The target is a protein from a Desulfobacterales bacterium that contains a peptidase MA-like domain. Its sequence, possibly a single domain, is: MAKTTQKHFETFKAECEKWVERYGLKDWRIHYFHKEALDGCMASYSAKILDRVASMFLNPDWKKTTITDYDLKQSAFHEVSHLFFSRIWMLAMDRFACERDIDEEIHVFIRTLENVLWHENKS

The site is a largely helical surface of aromatic and aliphatic side chains, mixed with histidines and charged residues and adjoining a short loop.

The starting design was a 66-residue minibinder that met it with two helices: SKRDLAIILIQIIIDLIIDVSRIVREDRDDDDGDDDDRKKRRRDFDKLRGKLDADFDEMFKAINND

Backbone model:
């Protein structure tokens, strides 16, 4: 087992912030902690979706023998991607949400992706 | 490439729309509230979550192999 260092946490946080910008999530208030993840994973997030507040956790204790920048960046991407999909996921699990609510959120989602991904090629 | 990223994201979104719509339709059509139906719905969502996690991993690999 390897322990994540402060430098590892800084890499994780910076990568999270990069993906927060790329996904257009800057209206979220995001807090970063170098503390045990909620379910013991290498990293995790929690979100109050209606408040647009999230917490990102990097676990100090990883189950790997080595910790690479790739692993840290993959973990950051993974958690921010879940945050990006979080409202659709909440609606999908809501017993009373109808197909119309889901379709509407998906259209907003696709439009956001077009703006984020296609406009990155302009500059 | 950014085009490759967009294609992968669009495919993930399309698959998610199809799977979520199926689960929602099946839940509305099944009104008896059976415990087995609730367990099936939970298993379906767990599978969808796992598929989404795998898609994120594939997406990251594609981004970093450019």
């Amino acid at each position: 087992m390897a322990k994540t260092t402060q430098k590892h946490f800084e890499t994780f946080k910076a990568e999270c912030e990069k993906w927060v910008e790329r996904y257009g999530l800057k209206d979220w208030r995001i807090h970063y902690f170098h503390k045990e993840a909620l379910d013991g994973c290498m990293a995790s997030y929690s979100a109050k979706i209606l408040d647009r507040v999230a917490s990102m956790f990097l676990n100090p204790d990883w189950k790997k023998t080595t910790i690479t920048d790739y692993d840290l960046k993959q973990s950051a991407f993974h958690e921010v991607s879940h945050l990006f999909f979080s409202r659709i996921w909440m609606l999908a699990m809501d017993r009373f949400a109808c197909e119309r609510d889901i379709d509407e959120e998906i259209h907003v989602f696709i439009r956001t992706l077009e703006n984020v991904l296609w406009h990155e090629n302009k500059s | 490439s950014k085009r490759d990223l967009a294609i992968i994201l669009i495919q993930i979104i399309i698959d998610l729309i199809i799977d979520v719509s199926r689960i929602v339709r099946e839940d509305r059509d099944d009104d008896d509230g059976d415990d087995d139906d609730r367990k099936k719905r939970r298993r379906d969502f767990d599978k969808l979550r796992g598929k989404l996690d795998a898609d994120f991993d594939e997406m990251f690999k594609a981004i970093n192999n450019d």

All structures and changes in binding came from computation, not measurement. Each variant added swaps to the parent sequence, the best design up to that point.

## Variant 1

F56Y/F60Y/I63R likely made a looser binder than the parent sequence. Binder F56 had rested on target S81, H82 and F85, binder F60 on target Y70, K73, Q74 and F77, and binder I63 on target W19. No reliable pose emerged, but burying new hydroxyls or a charge may have been costly.

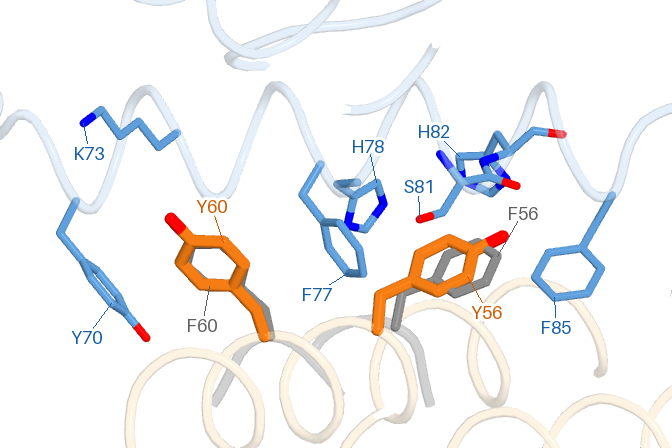
F56Y/F60Y near target Y70, F77, H82 and F85, with old side chains gray, new ones orange and target residues blue. Each close-up shows one of several predicted models, with close polar atoms joined by dashes; the text goes by what most predictions agree on, which may be fewer bonds.

## Variant 2

K2M/R41T/F56R had lower predicted affinity than the parent sequence. It removed a like charge near target R22, but also replaced an arginine touching target R95 and the ring against target F85. The pose was uncertain; losing that ring may have outweighed any electrostatic relief.

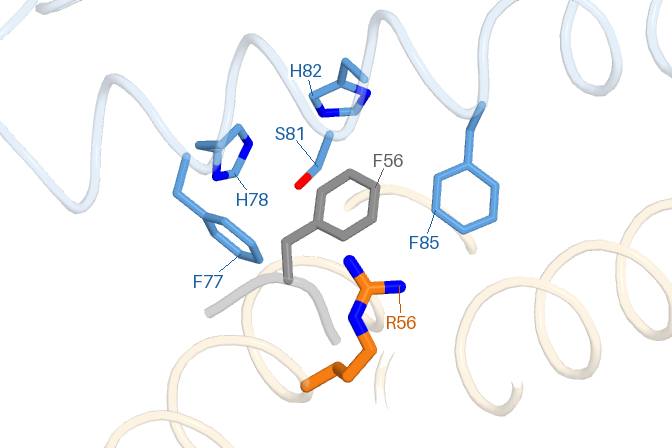
F56R laid onto the parent's pose, near target S81, H82 and F85.

## Variant 3

Modelled binding after L16I/F56Y was weaker. Both original residues had leaned on target F85. Altered branching or the added hydroxyl could have disturbed that shared patch, though the variant could not be placed confidently.

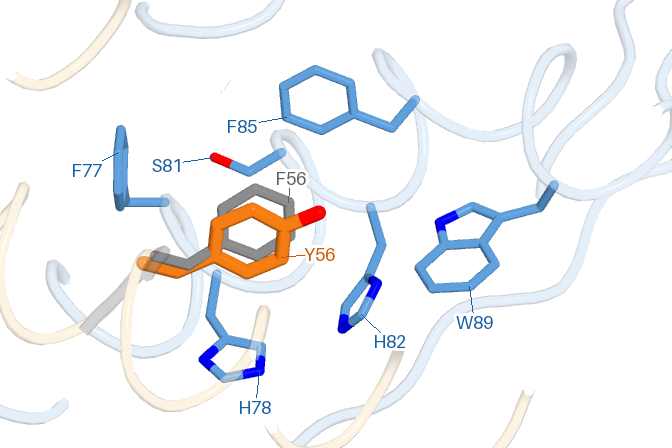
F56Y beside target H82, F85 and W89.

## Variant 4

L9K/I12T/K61S likely left the binder neither tighter nor looser, and was not kept. Binder L9 had touched target L113, while I12 and K61 only grazed target F85 and Y70, respectively. These contacts may have been peripheral, although the new pose was unresolved.

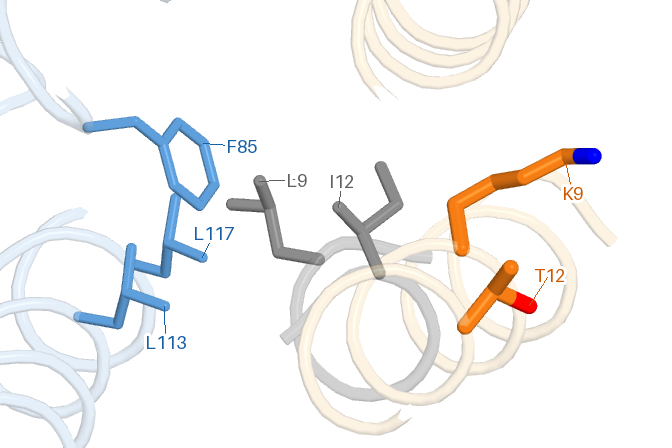
L9K/I12T overlaid on the parent's pose, with target F85, L113 and L117.

## Variant 5

R3L/L52R had higher predicted affinity and became the parent sequence. Neither position had held a steady contact. Now binder L3 brushed target N121, and R52 lay against target W89, an aromatic partner suited to arginine's flat, charged group.

The pose also shifted: binder I17, V20 and V24 gained target I88, W89 and M93, respectively, while binder F45 and R49 lost contacts. The benefit may have come from this broader repacking.

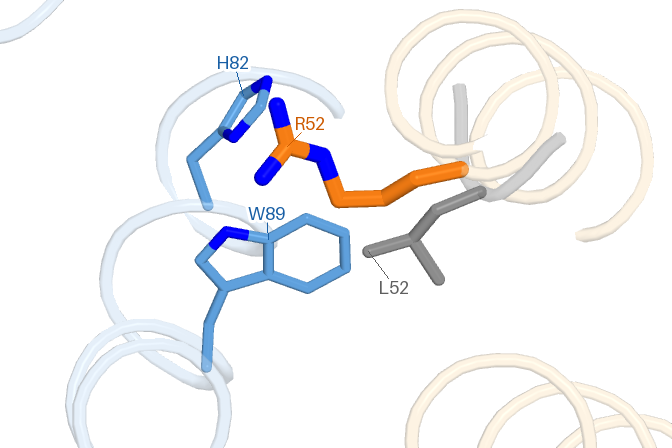
L52R with target H82 and W89.

## Variant 6

Computed binding after I14L/R49L was weaker. Binder I14 had sat against target I110, and R49 had skimmed target W89 and M93. Without a dependable pose, the contacts could not show which swap was responsible.

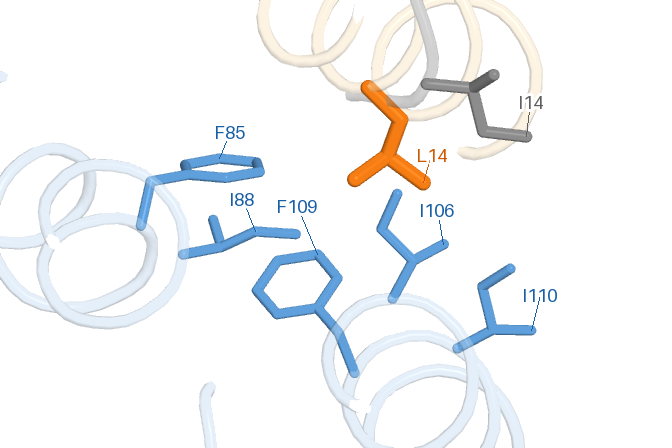
I14L among target I106, F109 and I110.

## Variant 7

I8R/I18K/F45L likely made a far tighter binder, and all three swaps were carried forward. Binder K18 reached target I106, which I18 had not, presumably through lysine's longer hydrocarbon stem. Binder position 8 still had no steady contact, and L45 touched target M93 more lightly than F45 had. Replacing exposed isoleucines with helix-friendly charged residues may have helped, but the contacts alone did not explain so large a gain.

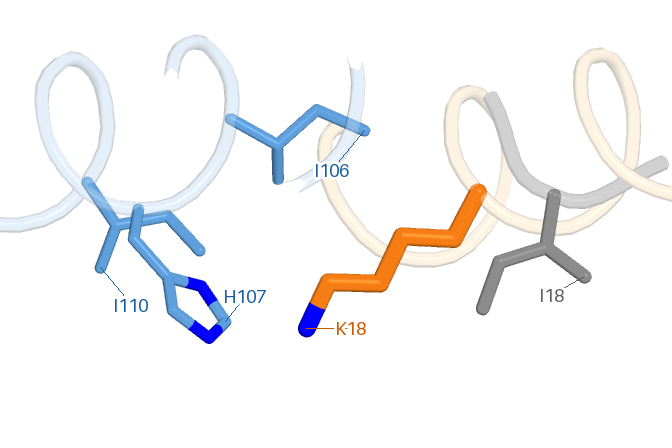
I18K beside target I106, H107 and I110.

## Variant 8

I7T/R28Q/F56A had far lower predicted affinity than the new parent sequence, and no trustworthy pose. Binder I7 had lacked a steady partner, but R28 had hydrogen-bonded to the backbone of target R95 and A97, and F56 had spanned target H78, S81, H82 and F85. Alanine probably left that space unfilled.

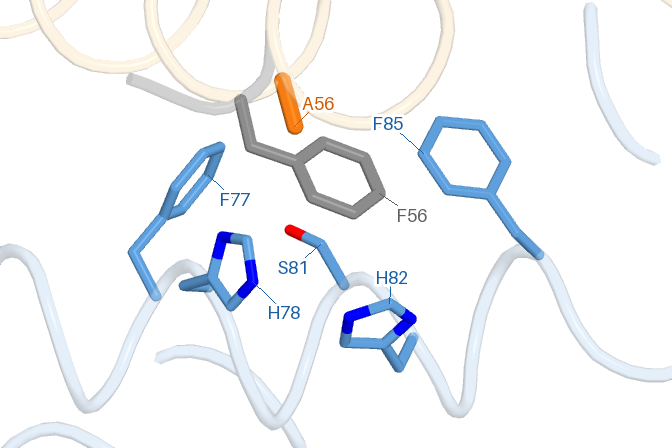
F56A with target H78, S81, H82 and F85.

## Variant 9

Binding after L3I/F60E was predicted to be much weaker. Binder I3 retained the contact with target W118. Binder E60 hydrogen-bonded to target Q74 and still touched F77, but lost target Y70 and K73. A new hydrogen bond apparently could not replace the ring's broad coverage.

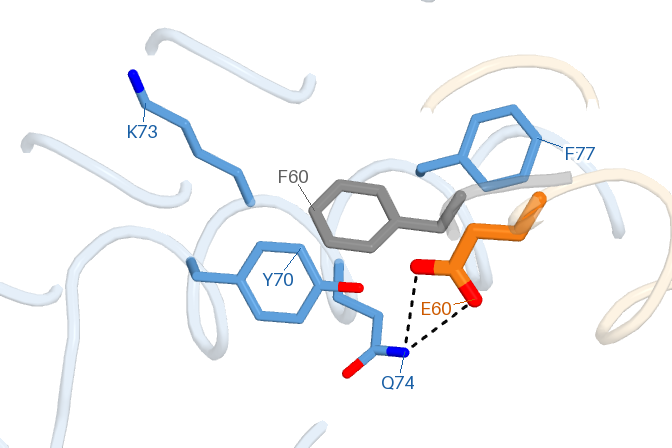
F60E among target Y70, K73, Q74 and F77.

## Variant 10

V20W/K61W likely made a much looser binder. Binder W20 met the same target residues as valine, W89, A92 and M93, and position 61 still only grazed target Y70. Binder I14 lost target F109. Crowding by W20 was a plausible cause, though unproven.

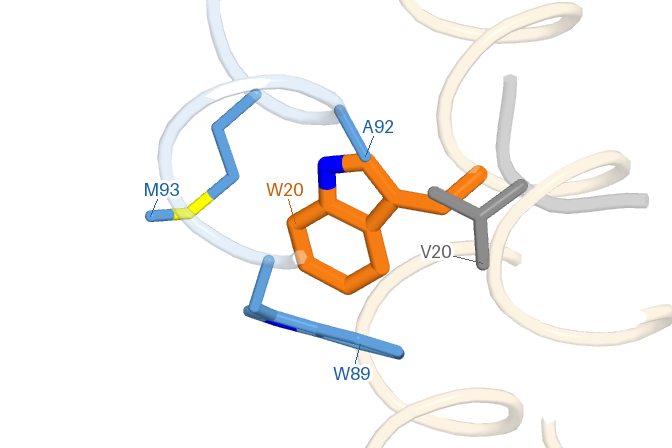
V20W beside target W89, A92 and M93.

## Variant 11

I14L/V24M had similar computed affinity and was not retained. Binder L14 kept target I106 and F109 but lost I110, while binder M24 preserved contact with target M93 and R95. This tolerance hinted that R49L had caused the loss in variant 6, although the parent sequence differed.

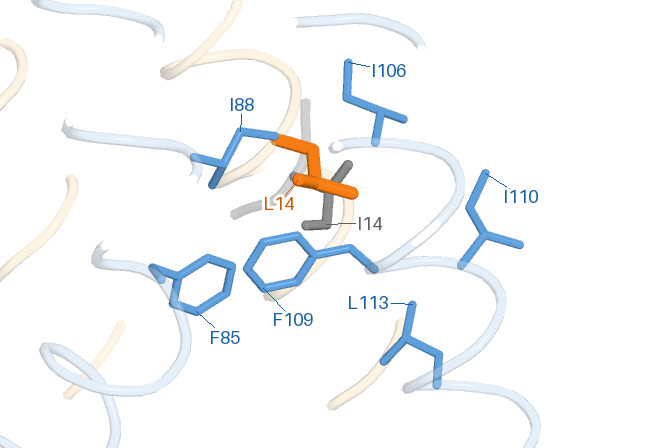
I14L near target F85, I106, F109 and I110.

## Variant 12

Modelled binding after D27Q/F60T was far weaker, with no settled pose. Binder D27 had only brushed target R95, so the likelier cause was that threonine could not reach from target Y70 to F77 as phenylalanine had.

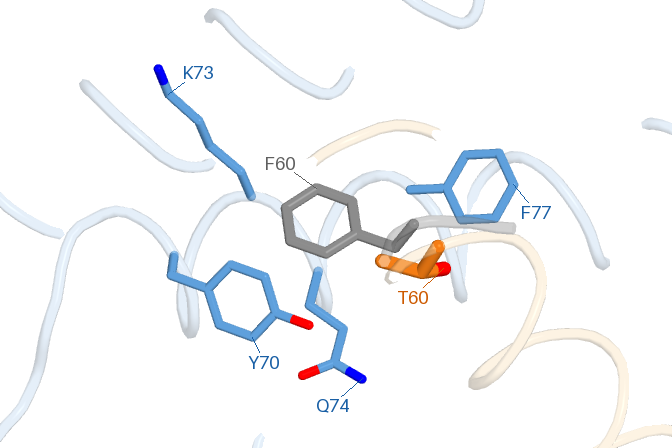
F60T with target Y70, K73, Q74 and F77.

## Variant 13

S21G/I63F likely made a tighter binder, which became the parent sequence. Like isoleucine, binder F63 contacted target W19 and F77, but its ring may have fitted these aromatics better. Binder G21 touched target A92 more lightly than serine had. Elsewhere, binder I10 gained target F85 and R49 regained target W89, while D53 lost its hydrogen bond to target H82. Neither swap could be credited alone.

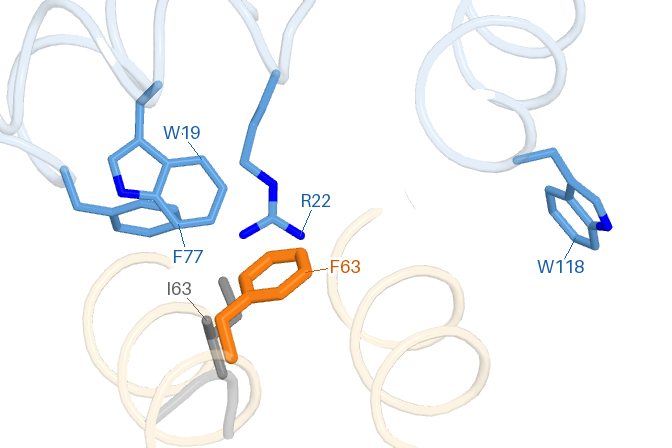
I63F beside target W19, F77 and W118.

## Variant 14

V24L/F56S had far lower predicted affinity and could not be positioned reliably. Binder V24 had nestled against target M93 and R95. Serine removed the ring lying on target H78, S81, H82 and F85, probably leaving a gap, though leucine may also have contributed.

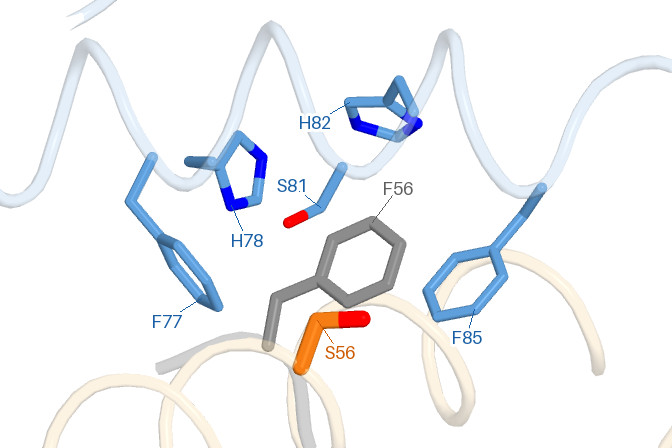
F56S near target H78, S81, H82 and F85.

## Variant 15

Computed binding after D27E/R28E/F60L was much weaker. Binder D27 had formed a salt bridge with target R95, and R28 a hydrogen bond to its backbone, which glutamate's charged side chain cannot donate. Losing that bond or the ring against target Y70 and F77 could account for the drop, but the pose was uncertain.

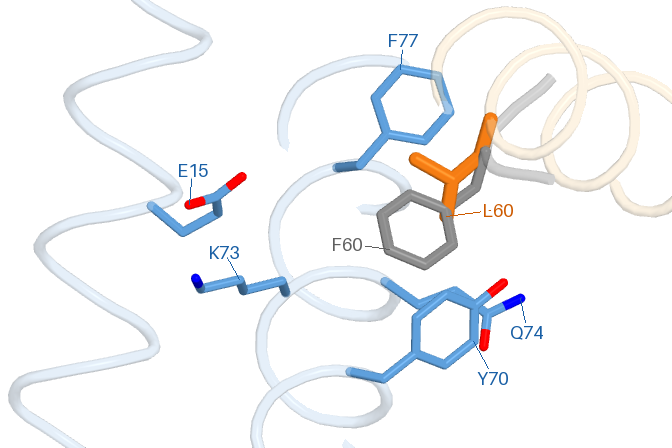
F60L among target Y70, K73, Q74 and F77.

## Variant 16

I10V/F56L likely made a far looser binder. Binder V10 kept target L113 but lost F85, and binder L56 kept target S81, H82 and F85 but lost H78. Both swaps stayed hydrophobic, suggesting that size and shape mattered too.

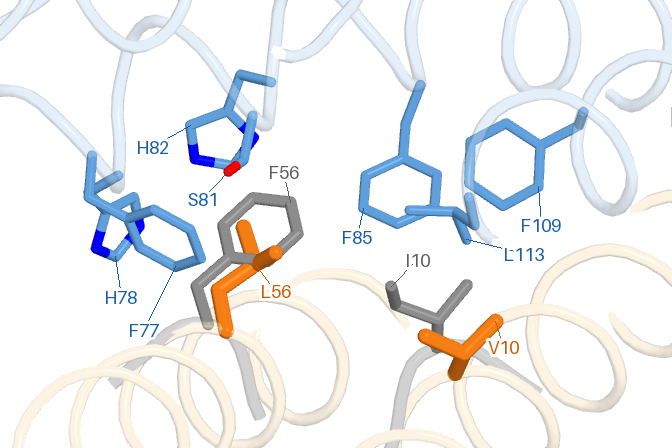
I10V/F56L with target H78, H82, F85 and L113.

## Variant 17

V24L/R52Y had much lower modelled affinity. Binder L24 gave up target M93 and R95 for a glancing contact with A92, and binder Y52 kept target W89 but not H82. The pose shifted, and binder L3, I10 and I14 lost target W118, F85 and F109, respectively. New contacts from binder L5 and A6 apparently did not compensate.

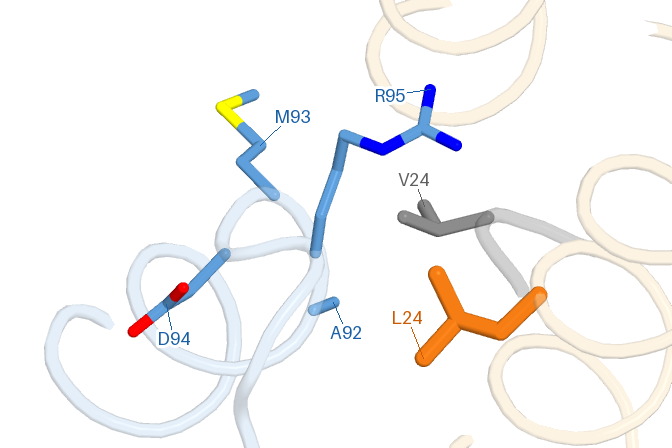
V24L near target A92, M93 and R95.

## Variant 18

Binding after D53N/D57E/F63A was predicted to be far weaker. Binder N53 still touched target H78, but the longer E57 lost aspartate's hydrogen bond to it. Binder A63 reached target W19 but no longer F77. Both losses may have counted.

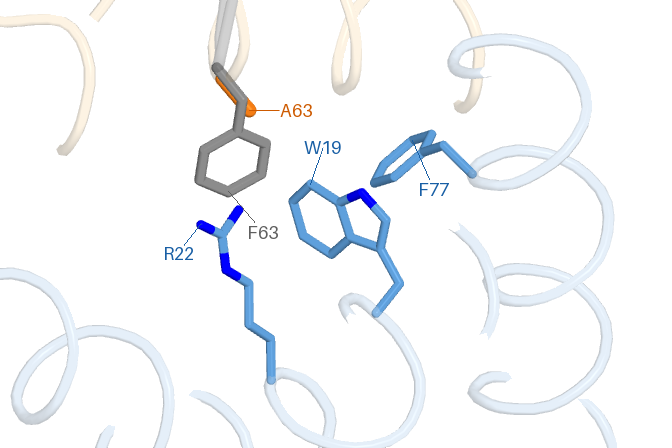
F63A beside target W19, R22 and F77.

## The resulting design

Variant 13 was the best overall, combining R3L/L52R, I8R/I18K/F45L and S21G/I63F. Its interface was modelled confidently, and its predicted binding was far stronger than at the start.

Its sequence was: SKLDLAIRLIQIIIDLIKDVGRIVREDRDDDDGDDDDRKKRRRDLDKLRGKRDADFDEMFKAFNND

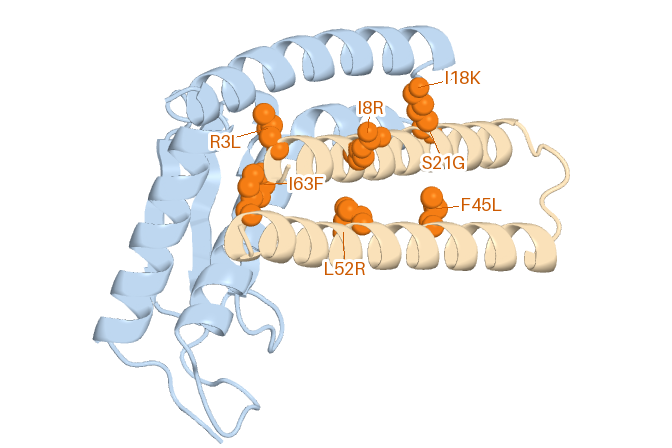
The whole final complex, with the target pale blue, the binder pale orange and side chains changed from the start as orange spheres.

The predictions favored phenylalanines along the binder's second helix: F56 against target H78, S81, H82 and F85, F60 across target Y70, K73, Q74 and F77, and F63 against target W19 and F77. On the first helix, they favored aliphatic L3, I10, I13, I14, I17, V20 and V24, covering the target's hydrophobic surface from W118 through F85 to M93.

Charged residues completed the favored interface: binder D57 hydrogen-bonding to target H78, R52 on target H82 and W89, K18 on target I106, R25 paired with target E99, and D27 and R28 holding target R95.

The predictions argued most consistently against replacing binder F56 or F60. Every variant that did so fared worse, even with tyrosine or leucine, although other swaps were always present. More tentatively, they discouraged bulk at binder position 20, leucine at 24, smaller side chains at 10 or 63, and giving up the hydrogen bonds of R28 and D57.